The starting design is a 94-residue minibinder that lies with its first two helices against a GNAT family acetyltransferase from Halobellus. The target sequence shown may be a single domain of that protein. Every structure and every effect described here comes from computation, not from measurement.

Target sequence: MADPDDSEALEADSQSAEGGVQSTERGPKSAGAGSEKSGDREVSIDSPDLDAVDALVDLWVALASDQRAHDSHVLPDENRAVVRDTLARHAVTGGIRVARRDGDIVGFVTFGIERGAYEQDETRGVVRNVYVDPTARGDGVGTALMDAAESSLRAAGATVLSLEAMAANRRAREFYRERGYEPHRVQFEKPADGGAVTASDPPAENDTHSKED

Starting design: GPTAEALRLVKIALREKDAEFILGAGKALIKYLPDPDETDEEKKKKQEALEEAVKGKTADEILEALKKAAAEAGGEFDPDSDEDIIYAVQYLAQ

Structure prediction before any mutation:
């Protein structure tokens, strides 16, 4: 039986917003990582309750907005209601972790075991969304969120871990490669030709730039 | 509010026939139901009892258990009724 969250292959736009996006945690790693005050600056990871869902929707909209710069088709604000339901489901099923600093949520990760209709030789644990607020980037938050998600998925029986990143998001792809992820499935798309021309003629809009030389 | 959200989630989970979702939404309902005489530890015990009551059951079996709970009060279980859901979930959580 397919989990609605795990049918992302049929809803690519939700998959893009649900796909992993990670601000760099490695690039701007500061030299003072070990000298911060423990209680006031430390990031804690926990499982949020339903009362956190409204704040998480705001972070998801920020994530979806960032993904627009990487060619995502998913509209941010227009999906608030759908996303609220999705995040609430994660909160009650244990498929979300948040990072807190000074009581404020500064990042989150959603994840779950893939439950598809097909028999498979592995149990796939899927990381769906990873987001770190810009003010908290470079402080190990994304690493902490990923560690928590991956640990939870392993404890739930995952034998492979899986995620998606926008092809144009080089920083996220480098972050995941450094964590040991390799490309597994690649999604291709192309314009649908505008609908007005036959397959033997290039669409006027598609050929305008390539033919004007 | 959280209580209304938990009730909505139970309804969705029953409609989807997703046993893990039903359990998670039911535990959230127990957490957020207002009861000034109930401690957090008593709510946690109810959550554990609910989990034990539905452990290993399919969604259809959980729905049957909810129907039986409503029948103990002399009624029929309406999966779209807030009152029926609250009563039946709390009955299973005893």
């Amino acid at each position: 039986m397919a989990d609605p969250d795990d049918s992302e292959a049929l809803e690519a736009d939700s998959q893009s917003a649900e796909g992993g996006v990670q601000s760099t945690e490695r690039g701007p790693k500061s030299a003072g990582a070990g000298s911060e005050k423990s209680g006031d600056r430390e990031v804690s990871i926990d499982s949020p309750d339903l009362d956190a869902v409204d704040a998480l929707v705001d972070l998801w909209v920020a994530l979806a907005s960032d993904q627009r710069a990487h060619d995502s088709h998913v509209l941010p604000d227009e999906n608030r209601a759908v996303v609220r339901d999705t995040l609430a489901r994660h909160a009650v099923t244990g498929g979300i972790r948040v990072a807190r600093r000074d009581g404020d949520i500064v990042g989150f990760v959603t994840f779950g075991i893939e439950r598809g209709a097909y028999e498979q030789d592995e149990t796939r644990g899927v990381v769906r969304n990873v987001y770190v607020d810009p003010t908290a980037r470079g402080d190990g938050v994304g690493t902490a969120l990923m560690d928590a998600a991956e640990s939870s998925l392993r404890a739930a029986g995952a034998t492979v871990l899986s995620l998606e990143a926008m092809a144009a998001n080089r920083r996220a792809r480098e972050f995941y490669r450094e964590r040991g992820y390799e490309p597994h499935r690649v999604q291709f798309e192309k314009p649908a030709d505008g609908g007005a021309v036959t397959a033997s003629d290039p669409p006027a809009e598609n050929d305008t730039h390539s033919k004007e030389d | 509010g959280p209580t209304a959200e938990a009730l909505r989630l139970v309804k969705i989970a029953l409609r989807e026939k997703d046993a893990e979702f039903i359990l998670g939404a039911g535990k959230a309902l127990i957490k957020y139901l207002p009861d000034p005489d109930e401690t957090d530890e008593e709510k946690k015990k109810k959550q554990e009892a609910l989990e034990e009551a539905v452990k290993g059951k399919t969604a259809d079996e959980i729905l049957e258990a909810l129907k039986k709970a409503a029948a103990e009060a002399g009624g029929e279980f309406d999966p779209d009724s807030d009152e029926d859901i609250i009563y039946a979930v709390q009955y299973l959580a005893q």

On helix 1 of the binder, L9 rests against target L50, A88 and V92. Binder E5 also touches L50 and forms a salt bridge with target R84, while lying near the like charge of target D85. Binder R8 sits close to R84, another pairing of like charges, and binder E16 makes a salt bridge with target R89.

On helix 2, binder F21 lies across target R89, V92 and T93, and binder Y32 leans on target L50. Salt bridges join binder E20 to target R115 and binder K31 to target D49. The site thus mixes hydrophobic side chains with charges of both signs. Each candidate below is one mutation in the binder, compared with the parent, meaning the best design up to that point.

The first candidate is A59P, in helix 4, where the alanine has no lasting contact with the target. By the model's reckoning, the A59P variant is about as good a binder as the parent. The proline makes no contact either. Proline lacks the backbone NH that helical hydrogen bonding uses and can disturb a helix, but any such cost does not show in this prediction. The starting design remains the parent.

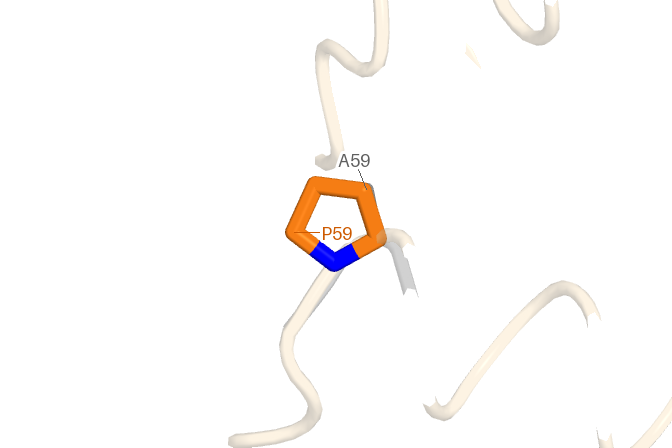
Close-up of A59P, with the old side chain in gray and the new one in orange; target residues, blue in these close-ups, are too far away to be drawn. The close-ups each come from a single predicted structure, whose polar contacts are dashed; the text counts only contacts that most of the models share.

E5V changes the helix 1 glutamate that touches target L50, pairs with R84 and sits near D85. The predicted call on E5V is that it enhances binding. The valine keeps the contact with L50, while both the salt bridge and the like-charge pairing disappear. Nearby, binder L9 loses its own contact with L50. A likely reading is that the glutamate's attraction to R84 does not pay for its repulsion from D85 and for holding a charge beside a leucine, a neighbor that suits valine better. E5V is carried forward as the new parent.

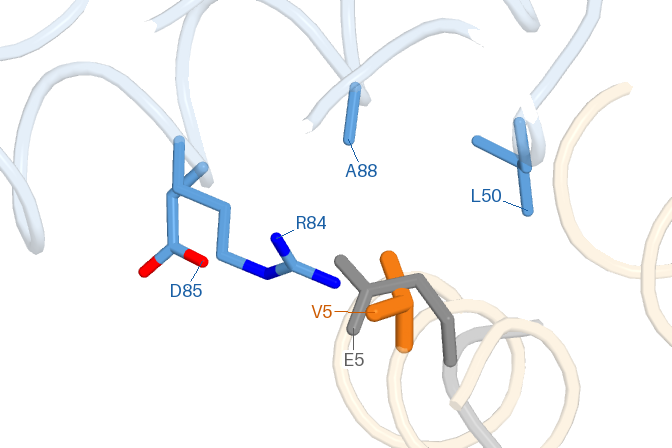
Close-up of E5V with target L50, R84, D85 and A88.

K45E reverses a charge in helix 3, at a lysine that does not engage the target. Here the mutation keeps predicted binding roughly steady. The glutamate also stays clear of the target, which presumably explains why the sign of the charge matters so little. The parent is unchanged.

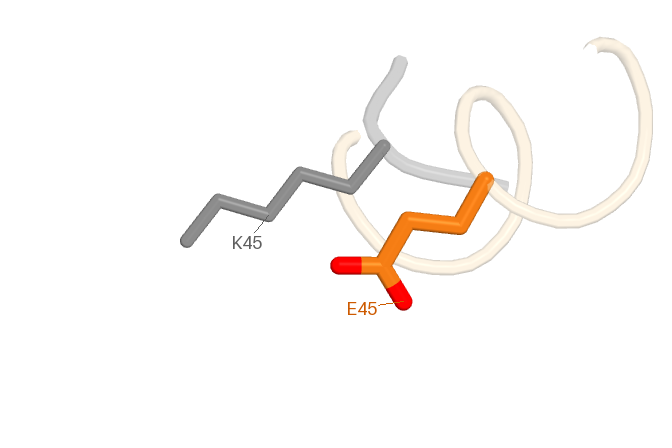
Close-up of K45E, with no target residue near enough to draw.

Next is E38V, at a loop glutamate with no regular partner on the target. When binding is evaluated for E38V, the model finds it neither helped nor hurt to any clear degree. The valine finds no partner of its own. Elsewhere, binder Y32 picks up a contact with target D51, without an evident benefit. The same substitution that is favored at position 5 appears to do little where there is no target surface to meet, and it is not kept.

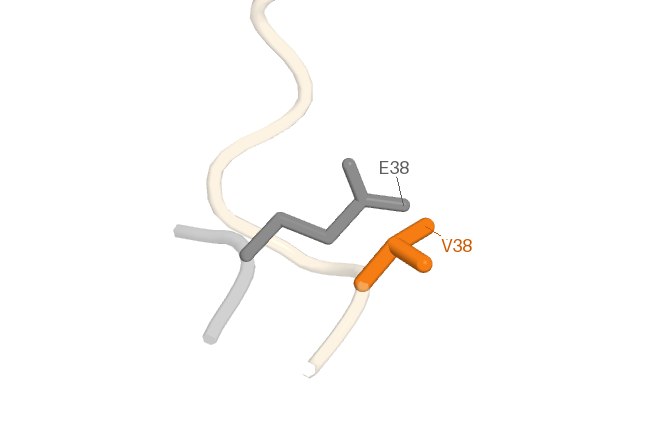
Close-up of E38V, with no target residue within drawing range.

D18F falls in the loop between helices 1 and 2. In the parent, this aspartate forms salt bridges with target R89 and R115. Taken on its own, D18F appears to disfavor binding in the model. The phenylalanine lies against R115, but the salt bridges are gone, and the contact between binder Y32 and target D51 shows up again. An aromatic ring can stack on an arginine, yet here that seems a poor substitute for a negative charge next to these positive side chains. D18 stays.

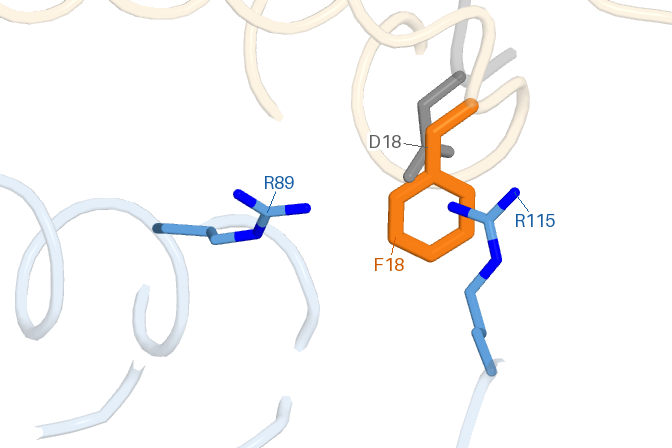
Close-up of D18F with target R89 and R115.

D80E lengthens an acidic side chain in another loop, where the aspartate is out of contact with the target. In the D80E variant, predicted recognition of the target is essentially intact. The extra methylene does not bring the charge to any target residue. Binder Y32 again touches target D51, with no clear consequence, and the mutation is set aside.

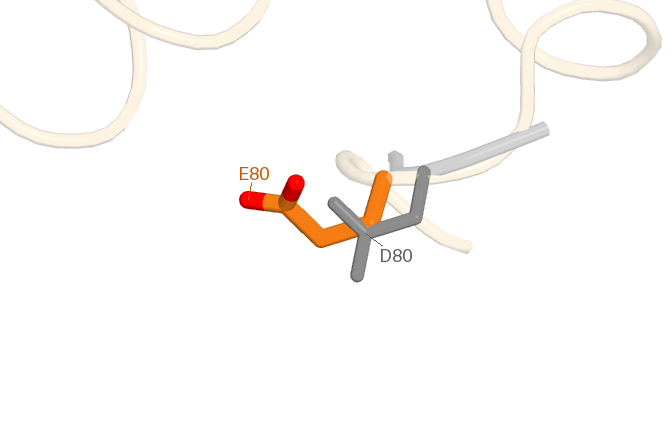
Close-up of D80E, with no target residue close enough to appear.

D35N swaps a carboxylate for an amide at a loop position that has no consistent contact with the target. The model reckons the D35N variant to be on a par with the parent as a binder. The asparagine has nearly the same shape and likewise reaches nothing, so the charge at this position seems to contribute little to the interface. The parent still carries only E5V.

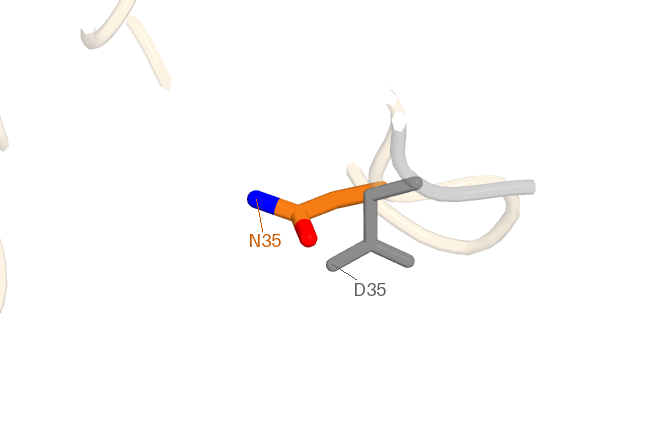
Close-up of D35N, with no target residue near enough to show.

T3I puts a hydrophobic side chain near the start of helix 1, in place of a threonine that does not settle against the target. The predicted call on T3I is little or no change in binding. The isoleucine does not reach the target either, although the contact between binder Y32 and target D51 recurs. Belonging to an interface helix is apparently not enough when the side chain itself meets nothing. T3I is not retained.

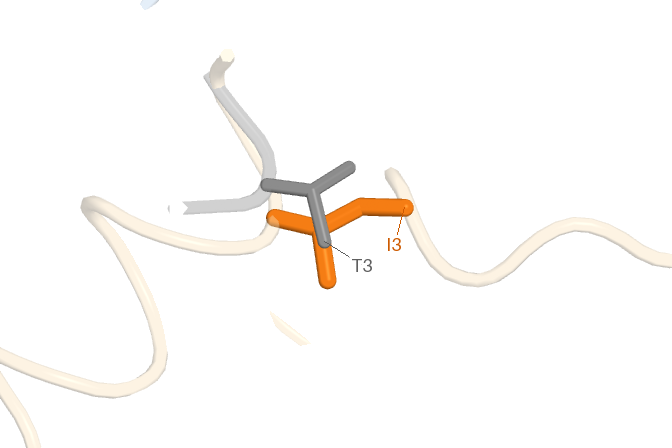
Close-up of T3I, with no target residue in range to be drawn.

One position earlier, P2I replaces a proline that only grazes target L50. Here the mutation leaves modelled binding about where it was. The isoleucine does make fuller contact, resting on target L50 and D51, so the contacts alone do not explain the flat result. Possibly the end of the helix is too exposed for the added packing to count for much. P2 stays in the parent.

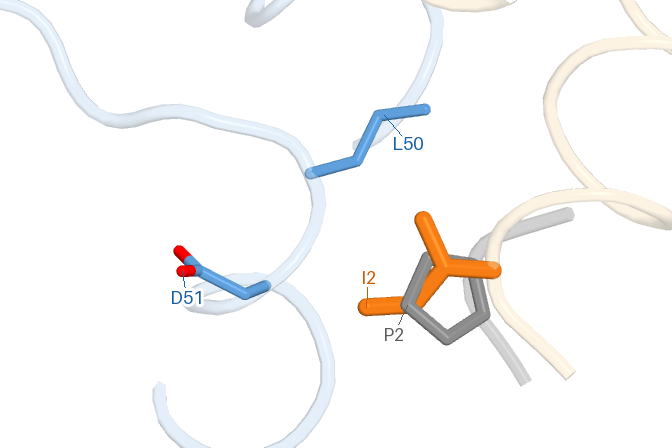
Close-up of P2I with target L50 and D51.

L9M alters the helix 1 leucine that, in the current parent, sits against target A88 and V92. Evaluated for binding, L9M is predicted to help. The methionine keeps A88, gives up V92 and reaches target D85 and R89. Methionine is unbranched and more flexible than leucine, and it probably fits better along this target helix, where the small A88 leaves room between the nonpolar stems of the charged residues. The mutation is kept, so the parent now carries E5V+L9M.

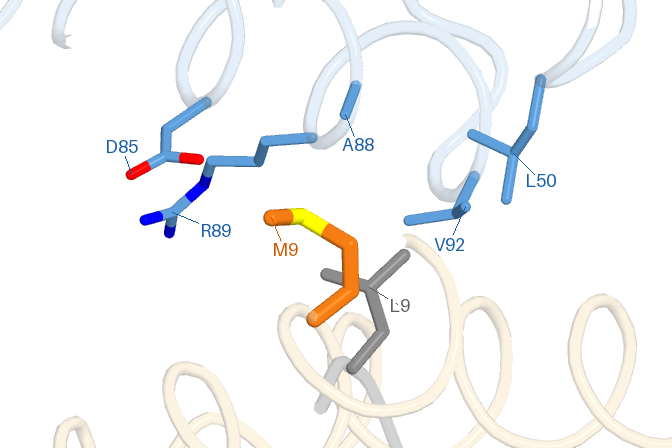
Close-up of L9M with target L50, D85, A88, R89 and V92.

D18P returns to the loop aspartate, which in this parent forms a salt bridge with target R89. On its own, D18P appears to disfavor predicted binding strongly. The proline has no lasting contact with the target. Both replacements tried here remove the negative charge and both fare worse, which suggests that the pairing with arginine matters. Proline also restricts the backbone and may distort the loop between the interface helices, a possible reason for the size of this loss. The aspartate is retained.

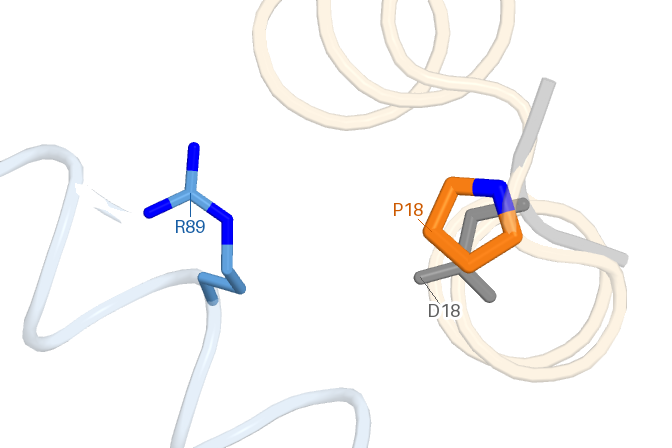
Close-up of D18P with target R89.

M9N puts a short polar side chain in place of the methionine that lies along target D85, A88 and R89. In the M9N variant, predicted recognition of the target is far poorer. The asparagine touches only A88. It probably lacks the reach to cover the patch, and its amide gives up contact with water without an evident hydrogen-bond partner in return. Together with the leucine result, this points to a preference for a long, nonpolar side chain at position 9. M9 remains.

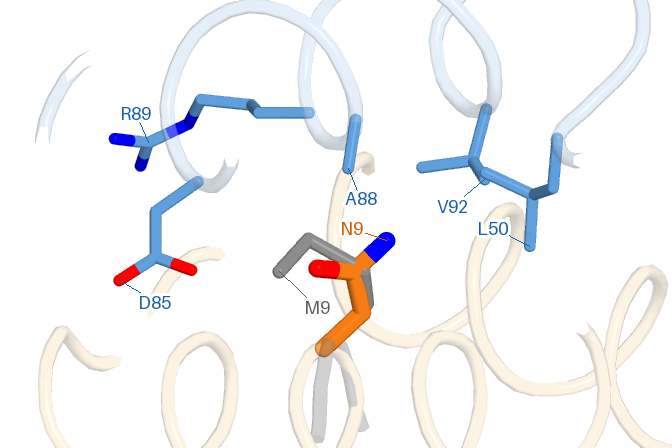
Close-up of M9N with target L50, D85, A88, R89 and V92.

R8D reverses the charge of a helix 1 arginine that now both lies against target D85 and forms a salt bridge with it. By the model's reckoning, the R8D variant is a weaker binder than the parent. The aspartate finds a different partner, target R84, but loses the hold on D85. One salt bridge is evidently not equivalent to another: the long arginine supplies packing as well as charge, whereas the short aspartate offers little surface and may be repelled by D85. R8 is kept.

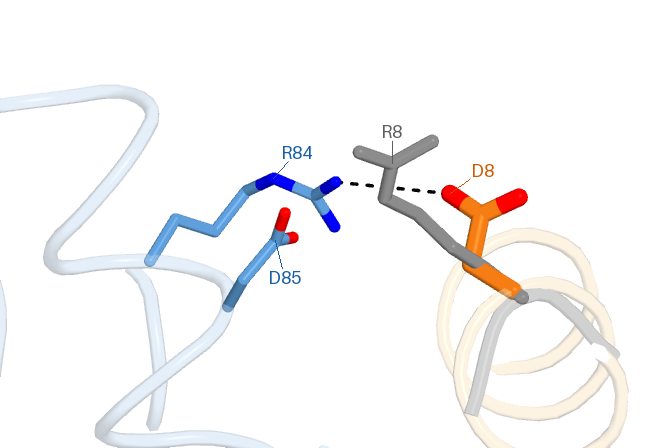
Close-up of R8D with target R84 and D85.

A6Y introduces a large aromatic side chain in helix 1, where the alanine just brushes target L50. The predicted call on A6Y is a sharp reduction in binding. For all its size, the tyrosine also does no more than brush L50, so the contacts leave the loss unexplained. One possibility is that the ring has no room and unsettles the way helix 1 sits. The parent keeps its alanine.

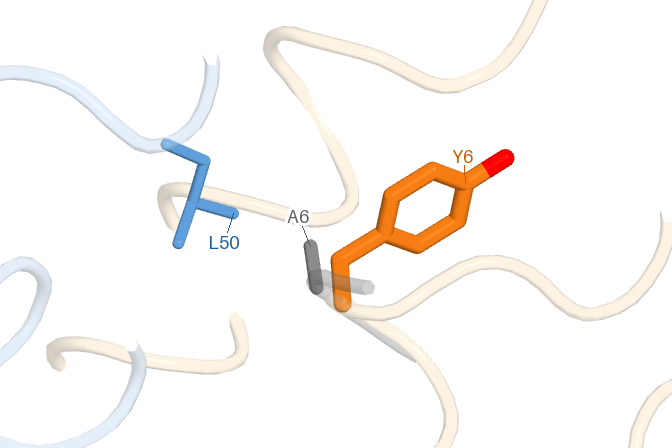
Close-up of A6Y with target L50.

Y32R changes a helix 2 tyrosine that, in this parent, makes only glancing contact with target D49, L50 and D51. Here the mutation holds predicted binding more or less level. The arginine forms salt bridges with D49 and D51, a natural match for this acidic stretch. Exposed salt bridges must compete with water, however, and what they add may only balance the loss of the ring. Y32 stays.

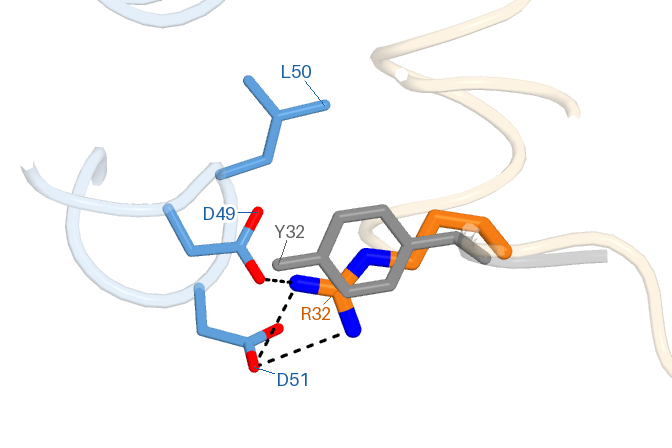
Close-up of Y32R with target D49, L50 and D51.

V5L revisits position 5 of helix 1, where the valine touches only target L50. When binding is evaluated for V5L, the prediction is that it helps. The leucine keeps L50 and extends to target V53, R84 and A88. Its extra carbon seems to let it bridge the target helix bearing L50 and V53 and the one bearing R84 and A88, filling space that valine leaves open. Leucine also generally suits a helix better than the beta-branched valine. V5L is carried forward.

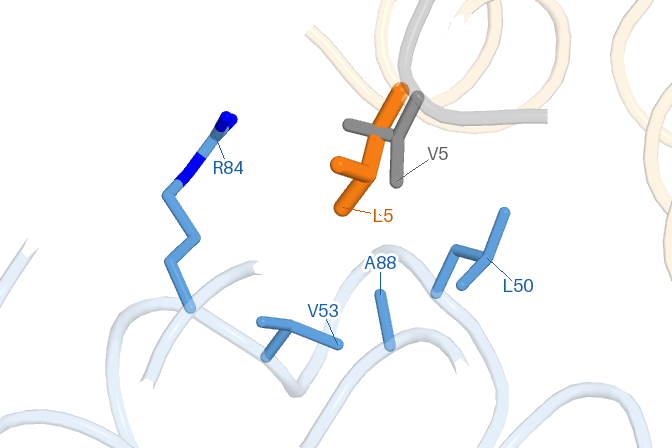
Close-up of V5L with target L50, V53, R84 and A88.

This candidate is the best design overall. It differs from the start by E5L+L9M, with position 5 reached by way of valine. It is predicted to bind far better than the starting design, and its modelled interface is a confident one.

Final design: GPTALALRMVKIALREKDAEFILGAGKALIKYLPDPDETDEEKKKKQEALEEAVKGKTADEILEALKKAAAEAGGEFDPDSDEDIIYAVQYLAQ

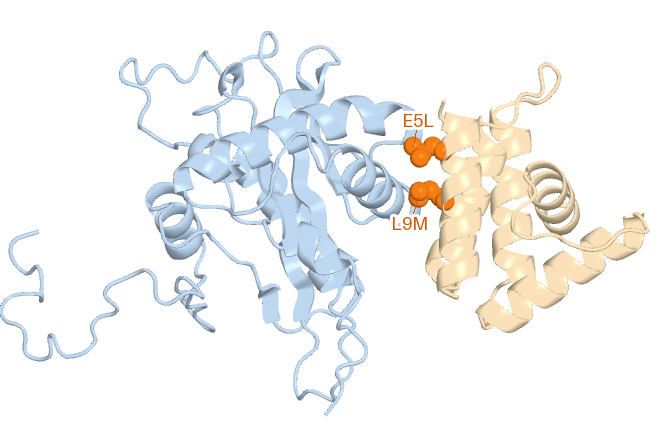
The whole final complex, with the target in pale blue, the binder in pale orange and the side chains that differ from the start as orange spheres.

For this target, the predictions favor nonpolar side chains of the right reach on helix 1 of the binder. Position 5 does best with leucine, spanning target L50, V53, R84 and A88, and position 9 with methionine, lying along target D85, A88 and R89. Binder F21 on target R89, V92 and T93, and binder A28 on target L50, extend this packing in the final model, though neither is varied here.

Around that core, the predictions favor keeping arginine at binder position 8 for target D85 and aspartate at position 18 for target R89, which also pairs with binder E16. At the acidic edge of the site, binder K31 pairs with target D49, Y32 hydrogen-bonds to the side chain and backbone of target D51, and P2 rests on D51. Arginine at 32 or isoleucine at 2 is tolerated without a clear gain.

The predictions argue against glutamate at binder position 5, a short polar residue at 9, an acid at 8, a bulky ring at 6 and loss of the negative charge at 18, especially to proline. The mutations at positions that do not meet the target leave computed binding about the same, so the favored route is a closer fit to the surface between target L50 and R89, with the neighboring salt bridges of R8 and D18 preserved.